The target is a lipocalin-like domain-containing protein from Roseiarcaceae bacterium H3SJ34-1.

Target sequence: MGQDSSLRARFYGTWKLIGVDRMDPASGDKLGAGAVQTGFICYTDESRVMVLICRQEPDGSEPVFTSYAGSWHIEGDAVIHTVEMATRKPWVGTRQVRHFTFEGNRLILTPPTSHDFNHNKITQRSLTWEKVSQAR

Starting binder: STLENWARAEPFMDDESRAEYRRLEALIAELSRKYGLPQGKARIAIDYMDEDQLAAFRRLRKRSSDLLKARGLPVGPND

Folding the sequences together gives this model.
């Protein structure tokens, strides 16, 4: 109980997306991320999670905003986002698994591997978030 | 529509853009089949794309519009 409460509290607050790393899990090769991605994830002590990510292409094309919100809880080494609303319709009602690692004031979230449209193969992403505010 | 603009811009695309166009057509068709969506309705399929797919869609939409404008050709509505 107290151990879970302590770990849970490390999530609380607003985090800014500062990096996305992508790799080919079969070869270990690092892959280019392409466009600049930024965003925010917010975890609350009421078990709410809210995510907004903006992808900016350098050629001036319209930016891509993706977002979802719902509840969250911890299962072992993963944080589970139970999605209640999302810009991506198939995600509504799903459990989105994110393996996590804390490194100082940074949180690294790793979604499952998935098919990568740009590279046309299975890739792994890691998203690095940095705490931007603990104001109350 | 967005697909009509792409078809009209296709003769002016470089090889990279043309390849992206064909992949996005295939993606939209697959999403429409998988989720039971109306065929030919790109604006509906975009709600089923992940962020990489949606970024590619928006990039091609902009590039197609730019290609048509550069040649003094009309750009139809994107939705």

All structures and binding effects described here are computed, not measured.

## Variant 1: R23S

With R23S, predicted affinity falls. In the starting binder, R23 sits in helix 2, hydrogen bonds to the backbone of target F117 and lies against both F117 and N120 on the target. Serine still touches F117 but loses the hydrogen bond and the N120 contact, plausibly because it is too short to reach. The starting binder remains the parent sequence.

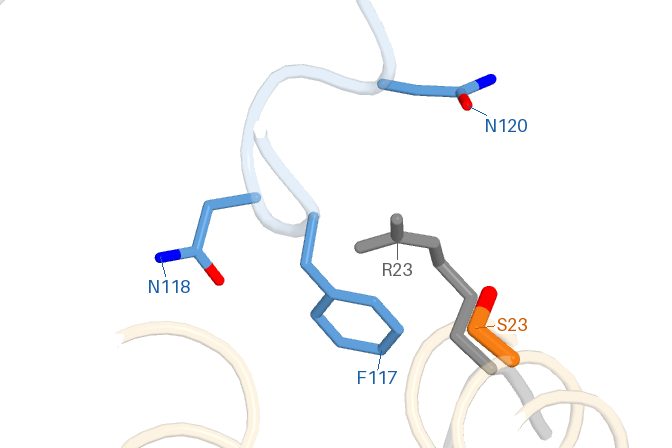
R23S near target F117, N118 and N120, with the old side chain in gray, the new one in orange and target residues in blue. Dashes in these pictures mark polar contacts in a single prediction; a bond that most other predictions lack is treated as absent in the text.

## Variant 2: R23E/E51Q

R23E/E51Q leaves predicted affinity about where it was. Like serine, glutamate at binder position 23 keeps a contact with target F117 while giving up the backbone hydrogen bond and N120. In binder helix 4, E51 forms a salt bridge with target R125, whereas the neutral Q51 rests against target R55.

Those lost interactions carry no visible net cost, so the hydrogen bond from R23 is not indispensable in every setting. One mutation might be offsetting the other, but the pair cannot be separated here. Neither is kept.

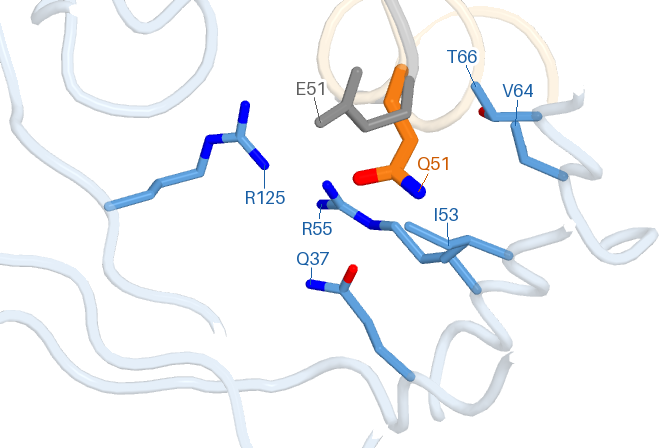
E51Q with target Q37, I53, R55, V64, T66 and R125.

## Variant 3: S17D

The S17D variant is predicted to bind more tightly. Position 17 is in binder helix 2, and neither serine nor aspartate makes a lasting contact with the target, so the contacts don't explain the gain. An effect on helix stability or overall charge is possible, though that is a guess. S17D becomes part of the parent sequence.

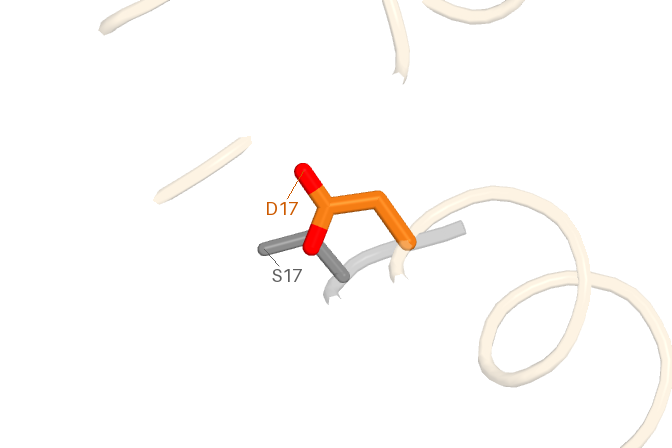
S17D, with no target residue near enough to be drawn.

## Variant 4: R23L

R23L comes out far behind in the prediction. Leucine stays in contact with target F117, but it cannot donate the side-chain hydrogen bond that arginine makes to that residue's backbone. A greasy side chain beside a phenylalanine looks sensible, yet this spot may suit something long and polar better. Serine and glutamate lose the same bond with milder outcomes, so that loss alone does not account for the size of the drop. R23 stays.

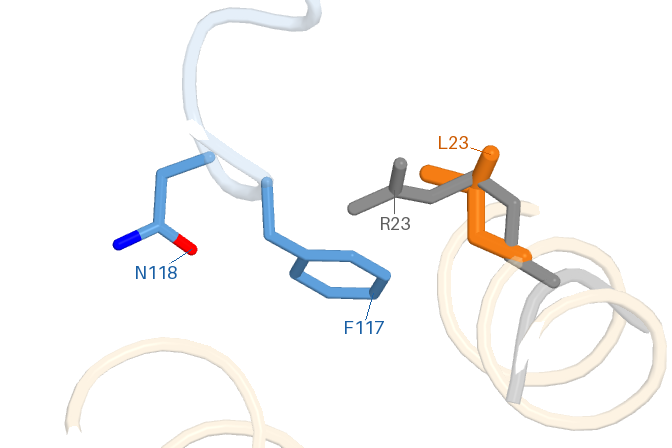
R23L beside target F117 and N118.

## Variant 5: D52N

Predicted affinity falls with D52N. D52, in binder helix 4, forms salt bridges with target R22 and R55, while also sitting close to the like-charged target D116. Asparagine removes that repulsion, hydrogen bonds to target R55 and D116, and touches target N118.

Nearby, binder R58 gains a contact with target V64, and binder A55 loses one with target E57. Binder R59 picks up a hydrogen bond to target N118 but moves close to the positive target R55. The likely reading is that pairing a negative charge with the arginines is worth more than relieving the repulsion, and the parent sequence keeps D52.

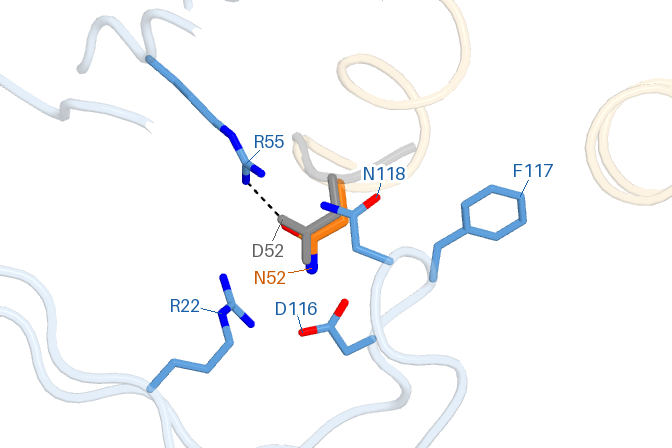
D52N among target R22, R55, D116, F117 and N118.

## Variant 6: E51Q/R59Y

E51Q/R59Y is predicted to bind much more weakly. In the parent sequence, E51 pairs with target R125, while R59, further along helix 4, forms a salt bridge with target E57 and touches target D59. Both replacements are uncharged, and the variant has no reliable docked position from which to read new contacts.

E51Q was tolerated alongside R23E, which casts suspicion on R59Y or on removing both charges together. Neither explanation is isolated, and the pair is dropped.

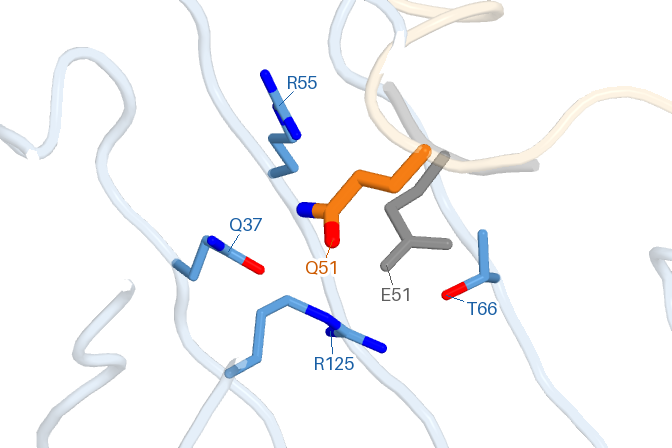
E51Q with the variant laid onto the parent's pose, showing target Q37, R55, T66 and R125.

## Variant 7: D52E/L54F

For D52E/L54F, predicted affinity falls sharply. The mutated helix 4 residues themselves look comfortable: E52 keeps the salt bridges to target R22 and R55, remains near target D116 and adds a contact with target N118. F54 lies against target V64, as leucine does.

Their neighbors shift, however. Binder E51 loses its salt bridge to target R125, and the hydrogen bond from binder R58 moves from the backbone of target P63 to that of E62. Binder R59 lets go of target D59 and hydrogen bonds to N118. Two larger side chains may be changing how the helix sits, though the blame cannot be divided between them. Both are discarded.

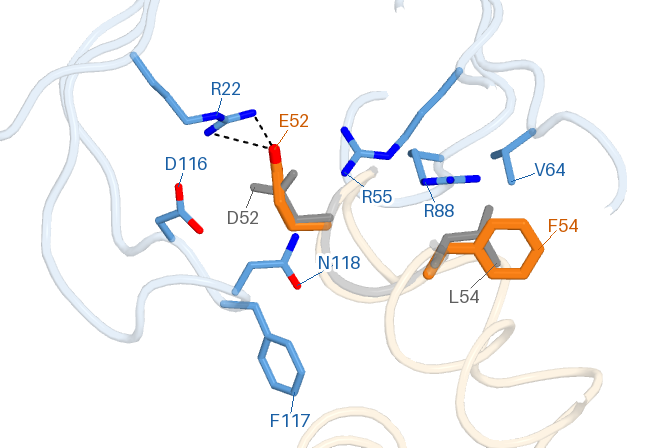
D52E/L54F with target R22, R55, V64, R88, D116, F117 and N118.

## Variant 8: E25M

E25M is level with the parent sequence in the prediction. This helix 2 position has no persistent target contact as either glutamate or methionine. Elsewhere, binder R59 gains a hydrogen bond to target N118 and approaches the like-charged target R55, with no apparent net effect. The mutation is not carried forward.

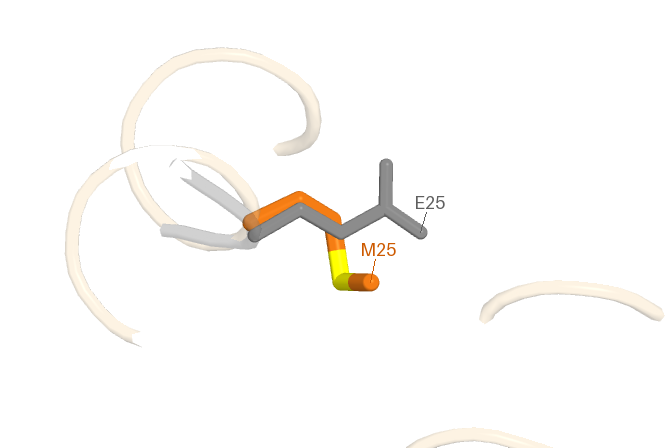
E25M, with no target residue within drawing range.

## Variant 9: Y48M

Y48M brings a large fall in predicted affinity. Y48, in binder helix 3, lies against K89 and P90 in a target helix. An aromatic ring offers a broad, rigid face to a proline ring and to the hydrocarbon part of a lysine, which flexible methionine probably cannot reproduce. That is an inference from the parent structure, because the placement of this variant is too uncertain to interpret. Y48 is retained.

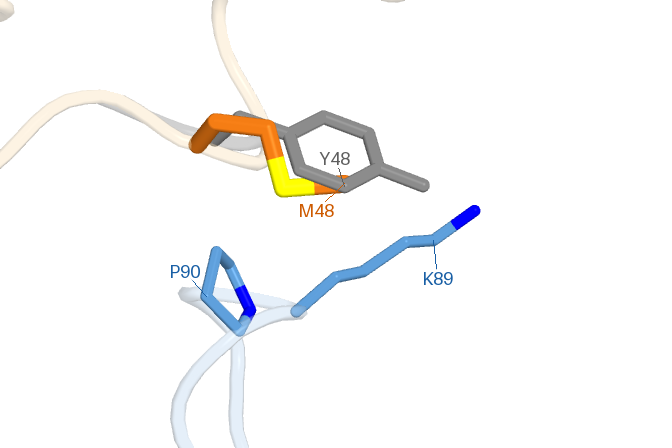
Y48M near target K89 and P90, with the variant laid onto the parent's pose.

## Variant 10: L54K

With L54K, the binder is predicted to bind more weakly. Leucine and lysine both touch target V64, a strand residue, so the partner is unchanged. The difference may lie in the quality of the fit: leucine presents a compact, branched, nonpolar surface to valine, whereas lysine is flexible and brings a charge that gains no salt bridge. L54 stays.

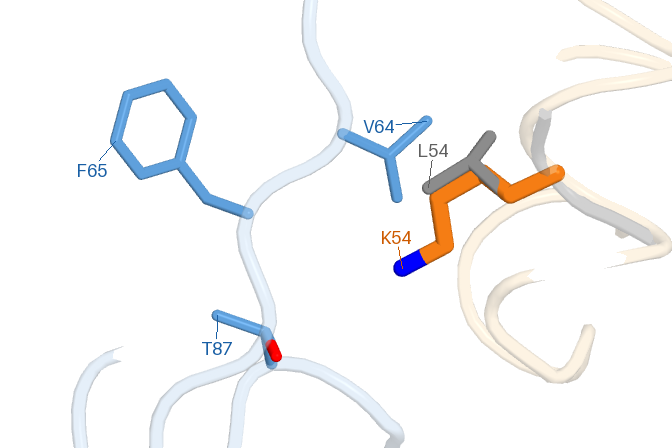
L54K with target V64, F65 and T87.

## Variant 11: A56Q/R59K

A56Q/R59K comes out behind in the prediction. Q56 touches target F117 just as alanine does, and K59 forms salt bridges with both E57 and D59 on the target, which looks like an improvement on arginine.

Other contacts along helix 4 disappear, though: binder A55 with target E57, binder R58 with target E62, and binder K62 with target G60. The helix may lie less snugly along this acidic loop, through either mutation or both. The parent sequence is unchanged.

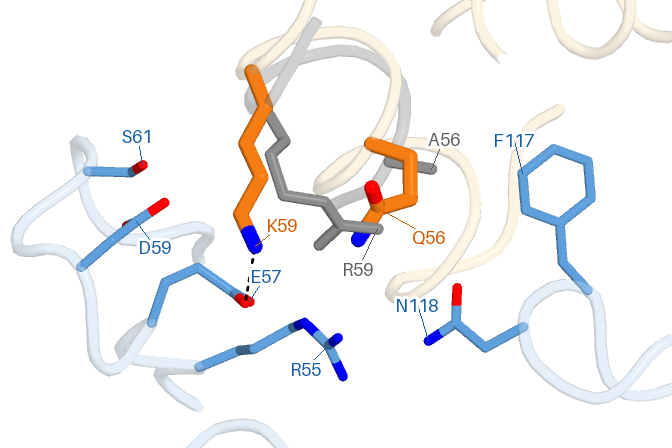
A56Q/R59K with target R55, E57, D59, S61, F117 and N118.

## Variant 12: Y48N/E51I

The Y48N/E51I variant is predicted to bind far more weakly. N48 keeps the contact with target P90 but loses K89. I51 trades the salt bridge to target R125 for nonpolar contact with target I53, C54, R55, V64 and T66, and binder D52 gains a hydrogen bond to target Q37.

Further along the helix, binder R61 loses its salt bridge to target E62, and binder K62 leaves target S61. Binder R59 parts from target D59 and nears the positive target R55. The new contacts around isoleucine evidently do not rescue the variant. Losing the tyrosine ring is a reasonable suspect given Y48M, but E51I may contribute too. Neither is adopted.

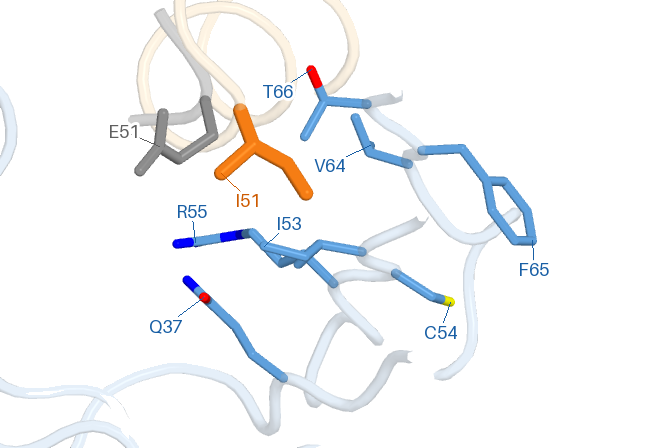
E51I among target Q37, I53, C54, R55, V64, F65 and T66.

## Variant 13: L24I/R58Y

Predicted affinity rises with L24I/R58Y. In binder helix 2, isoleucine preserves leucine's contact with target F117. In helix 4, R58 touches target E62 and hydrogen bonds to the backbone of target P63; tyrosine gives up that bond and instead lies along E62, P63 and V64. Binder E51 also gains a salt bridge to target R88, while binder A55 loses its contact with target E57.

A flat ring plausibly suits the proline and valine surface, making R58Y the more visible change, but L24I could share the credit. Both join S17D in the parent sequence.

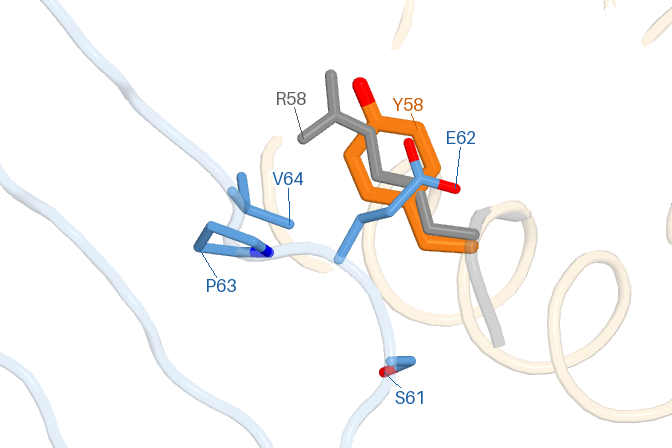
R58Y alongside target S61, E62, P63 and V64.

## Variant 14: L54Y

L54Y falls well behind the parent sequence in the prediction. Binder L54 rests against target V64, and with tyrosine there the complex has no dependable predicted arrangement. The ring may be too bulky for the space. That fits the earlier variant containing L54F, and together with L54K it suggests that both size and nonpolar character matter here. Leucine is kept.

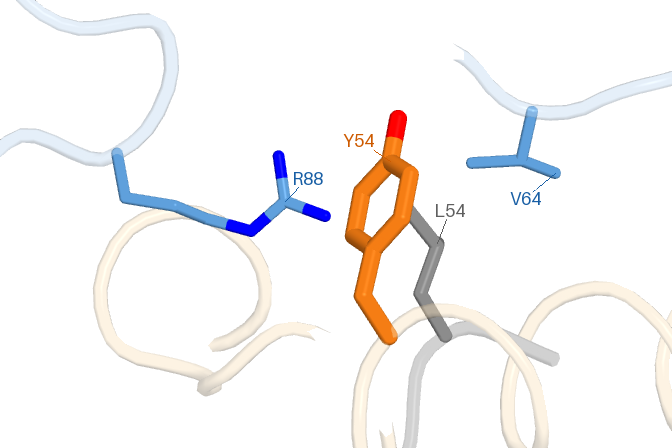
L54Y near target V64 and R88.

## Variant 15: L27N

L27N makes no appreciable difference to predicted affinity. Binder L27 is one of the helix 2 residues around target F117, and asparagine maintains the contact. This position therefore does not seem to require a hydrophobic side chain. With nothing gained, the parent sequence keeps leucine.

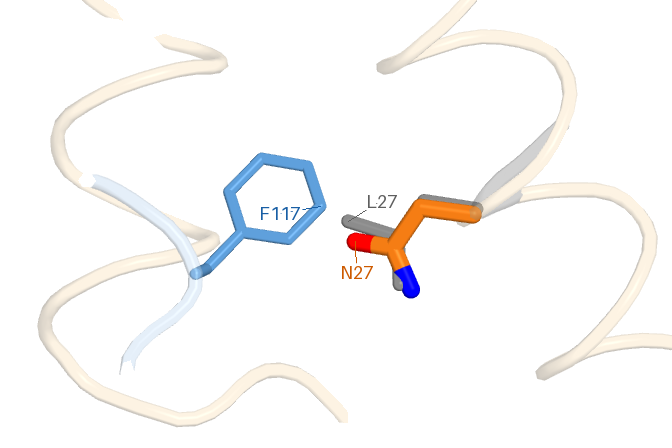
L27N beside target F117.

## Variant 16: L27E

With L27E, predicted affinity falls steeply. Glutamate makes no steady contact with the target, and binder I24 loses its hold on target F117 as well. Since neutral asparagine is tolerated, polarity alone is an unlikely cause. More probably, the charged side chain is costly to shield from water beside the phenyl ring and loosens this part of helix 2 from the target. The mutation is rejected.

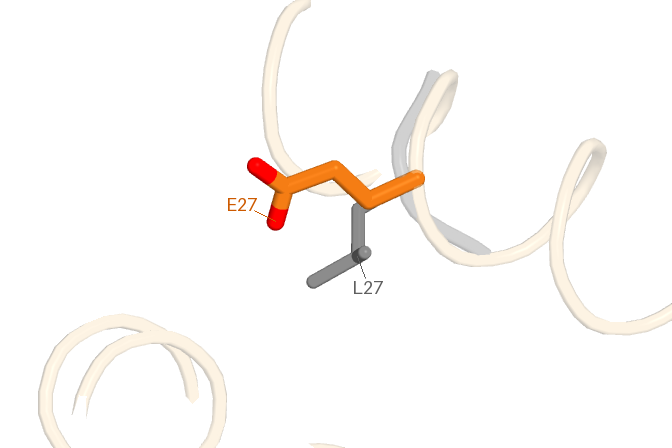
L27E with the parent binder laid onto the variant's pose and no target residue close enough to be drawn.

## Variant 17: Y58L/R59Q

Y58L/R59Q is predicted to bind much more weakly. The pair removes the ring that covers target E62, P63 and V64, along with the positive charge that pairs with target E57 next to D59. No trustworthy binding geometry emerges, so the new contacts are unknown. Either loss could matter, and neither mutation is kept.

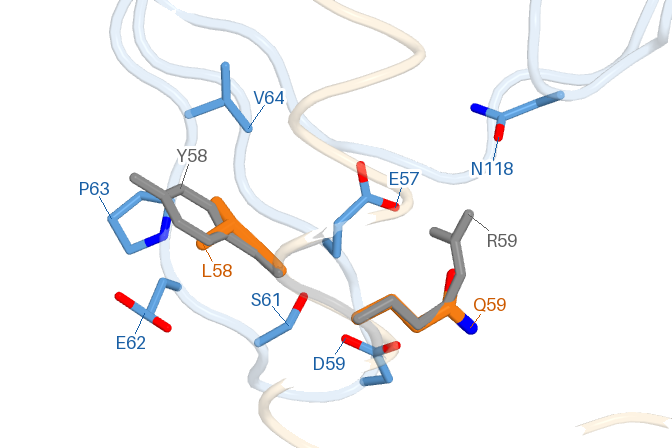
Y58L/R59Q laid onto the parent's pose, with target E57, D59, S61, E62, P63, V64 and N118.

## What the target wants

The best design overall carries S17D/L24I/R58Y. It comes out far ahead of the starting binder in the prediction, and its interface is modelled with confidence.

Final binder: STLENWARAEPFMDDEDRAEYRRIEALIAELSRKYGLPQGKARIAIDYMDEDQLAAFYRLRKRSSDLLKARGLPVGPND

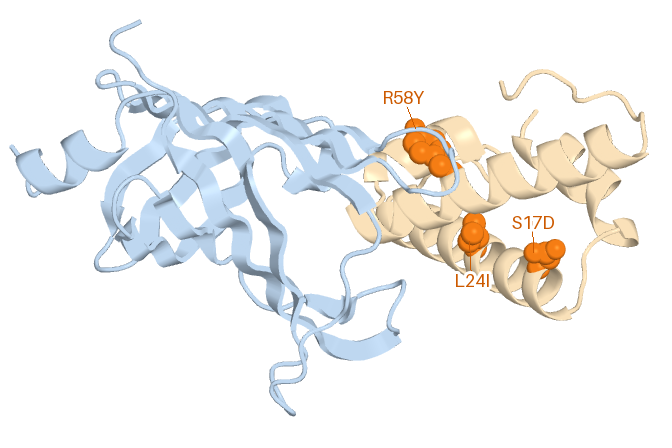
The whole final complex, with the target in pale blue, the binder in pale orange and the side chains that differ from the start as orange spheres.

The predictions favor a binder that surrounds target F117, here using R23, I24, L27, Q53 and A56. Arginine at position 23 does better than serine or leucine, and position 27 accepts leucine or asparagine but not glutamate. At target K89 and P90, they favor the aromatic Y48, accompanied by binder Y35 against the proline and a backbone hydrogen bond from binder D47 to the lysine.

Along helix 4, the preferred pattern follows the target's charges. Acidic binder residues face its arginines, with D52 meeting R22 and R55, and E51 meeting R88 and R125, although the case for E51 is less clear. Basic binder R59 and R61 face target E57 and E62. Between these charged groups, target V64 is best served by leucine at binder position 54, with Y58 covering the adjoining loop. Away from the interface, D17 is favored for reasons the contacts do not reveal.

The predictions argue against neutralizing D52, removing the ring at position 48, or putting an aromatic or lysine at 54. Every variant that replaces R59 also does worse, though always with a second mutation present. Extra contacts at a mutated residue deserve caution when its neighbors lose theirs.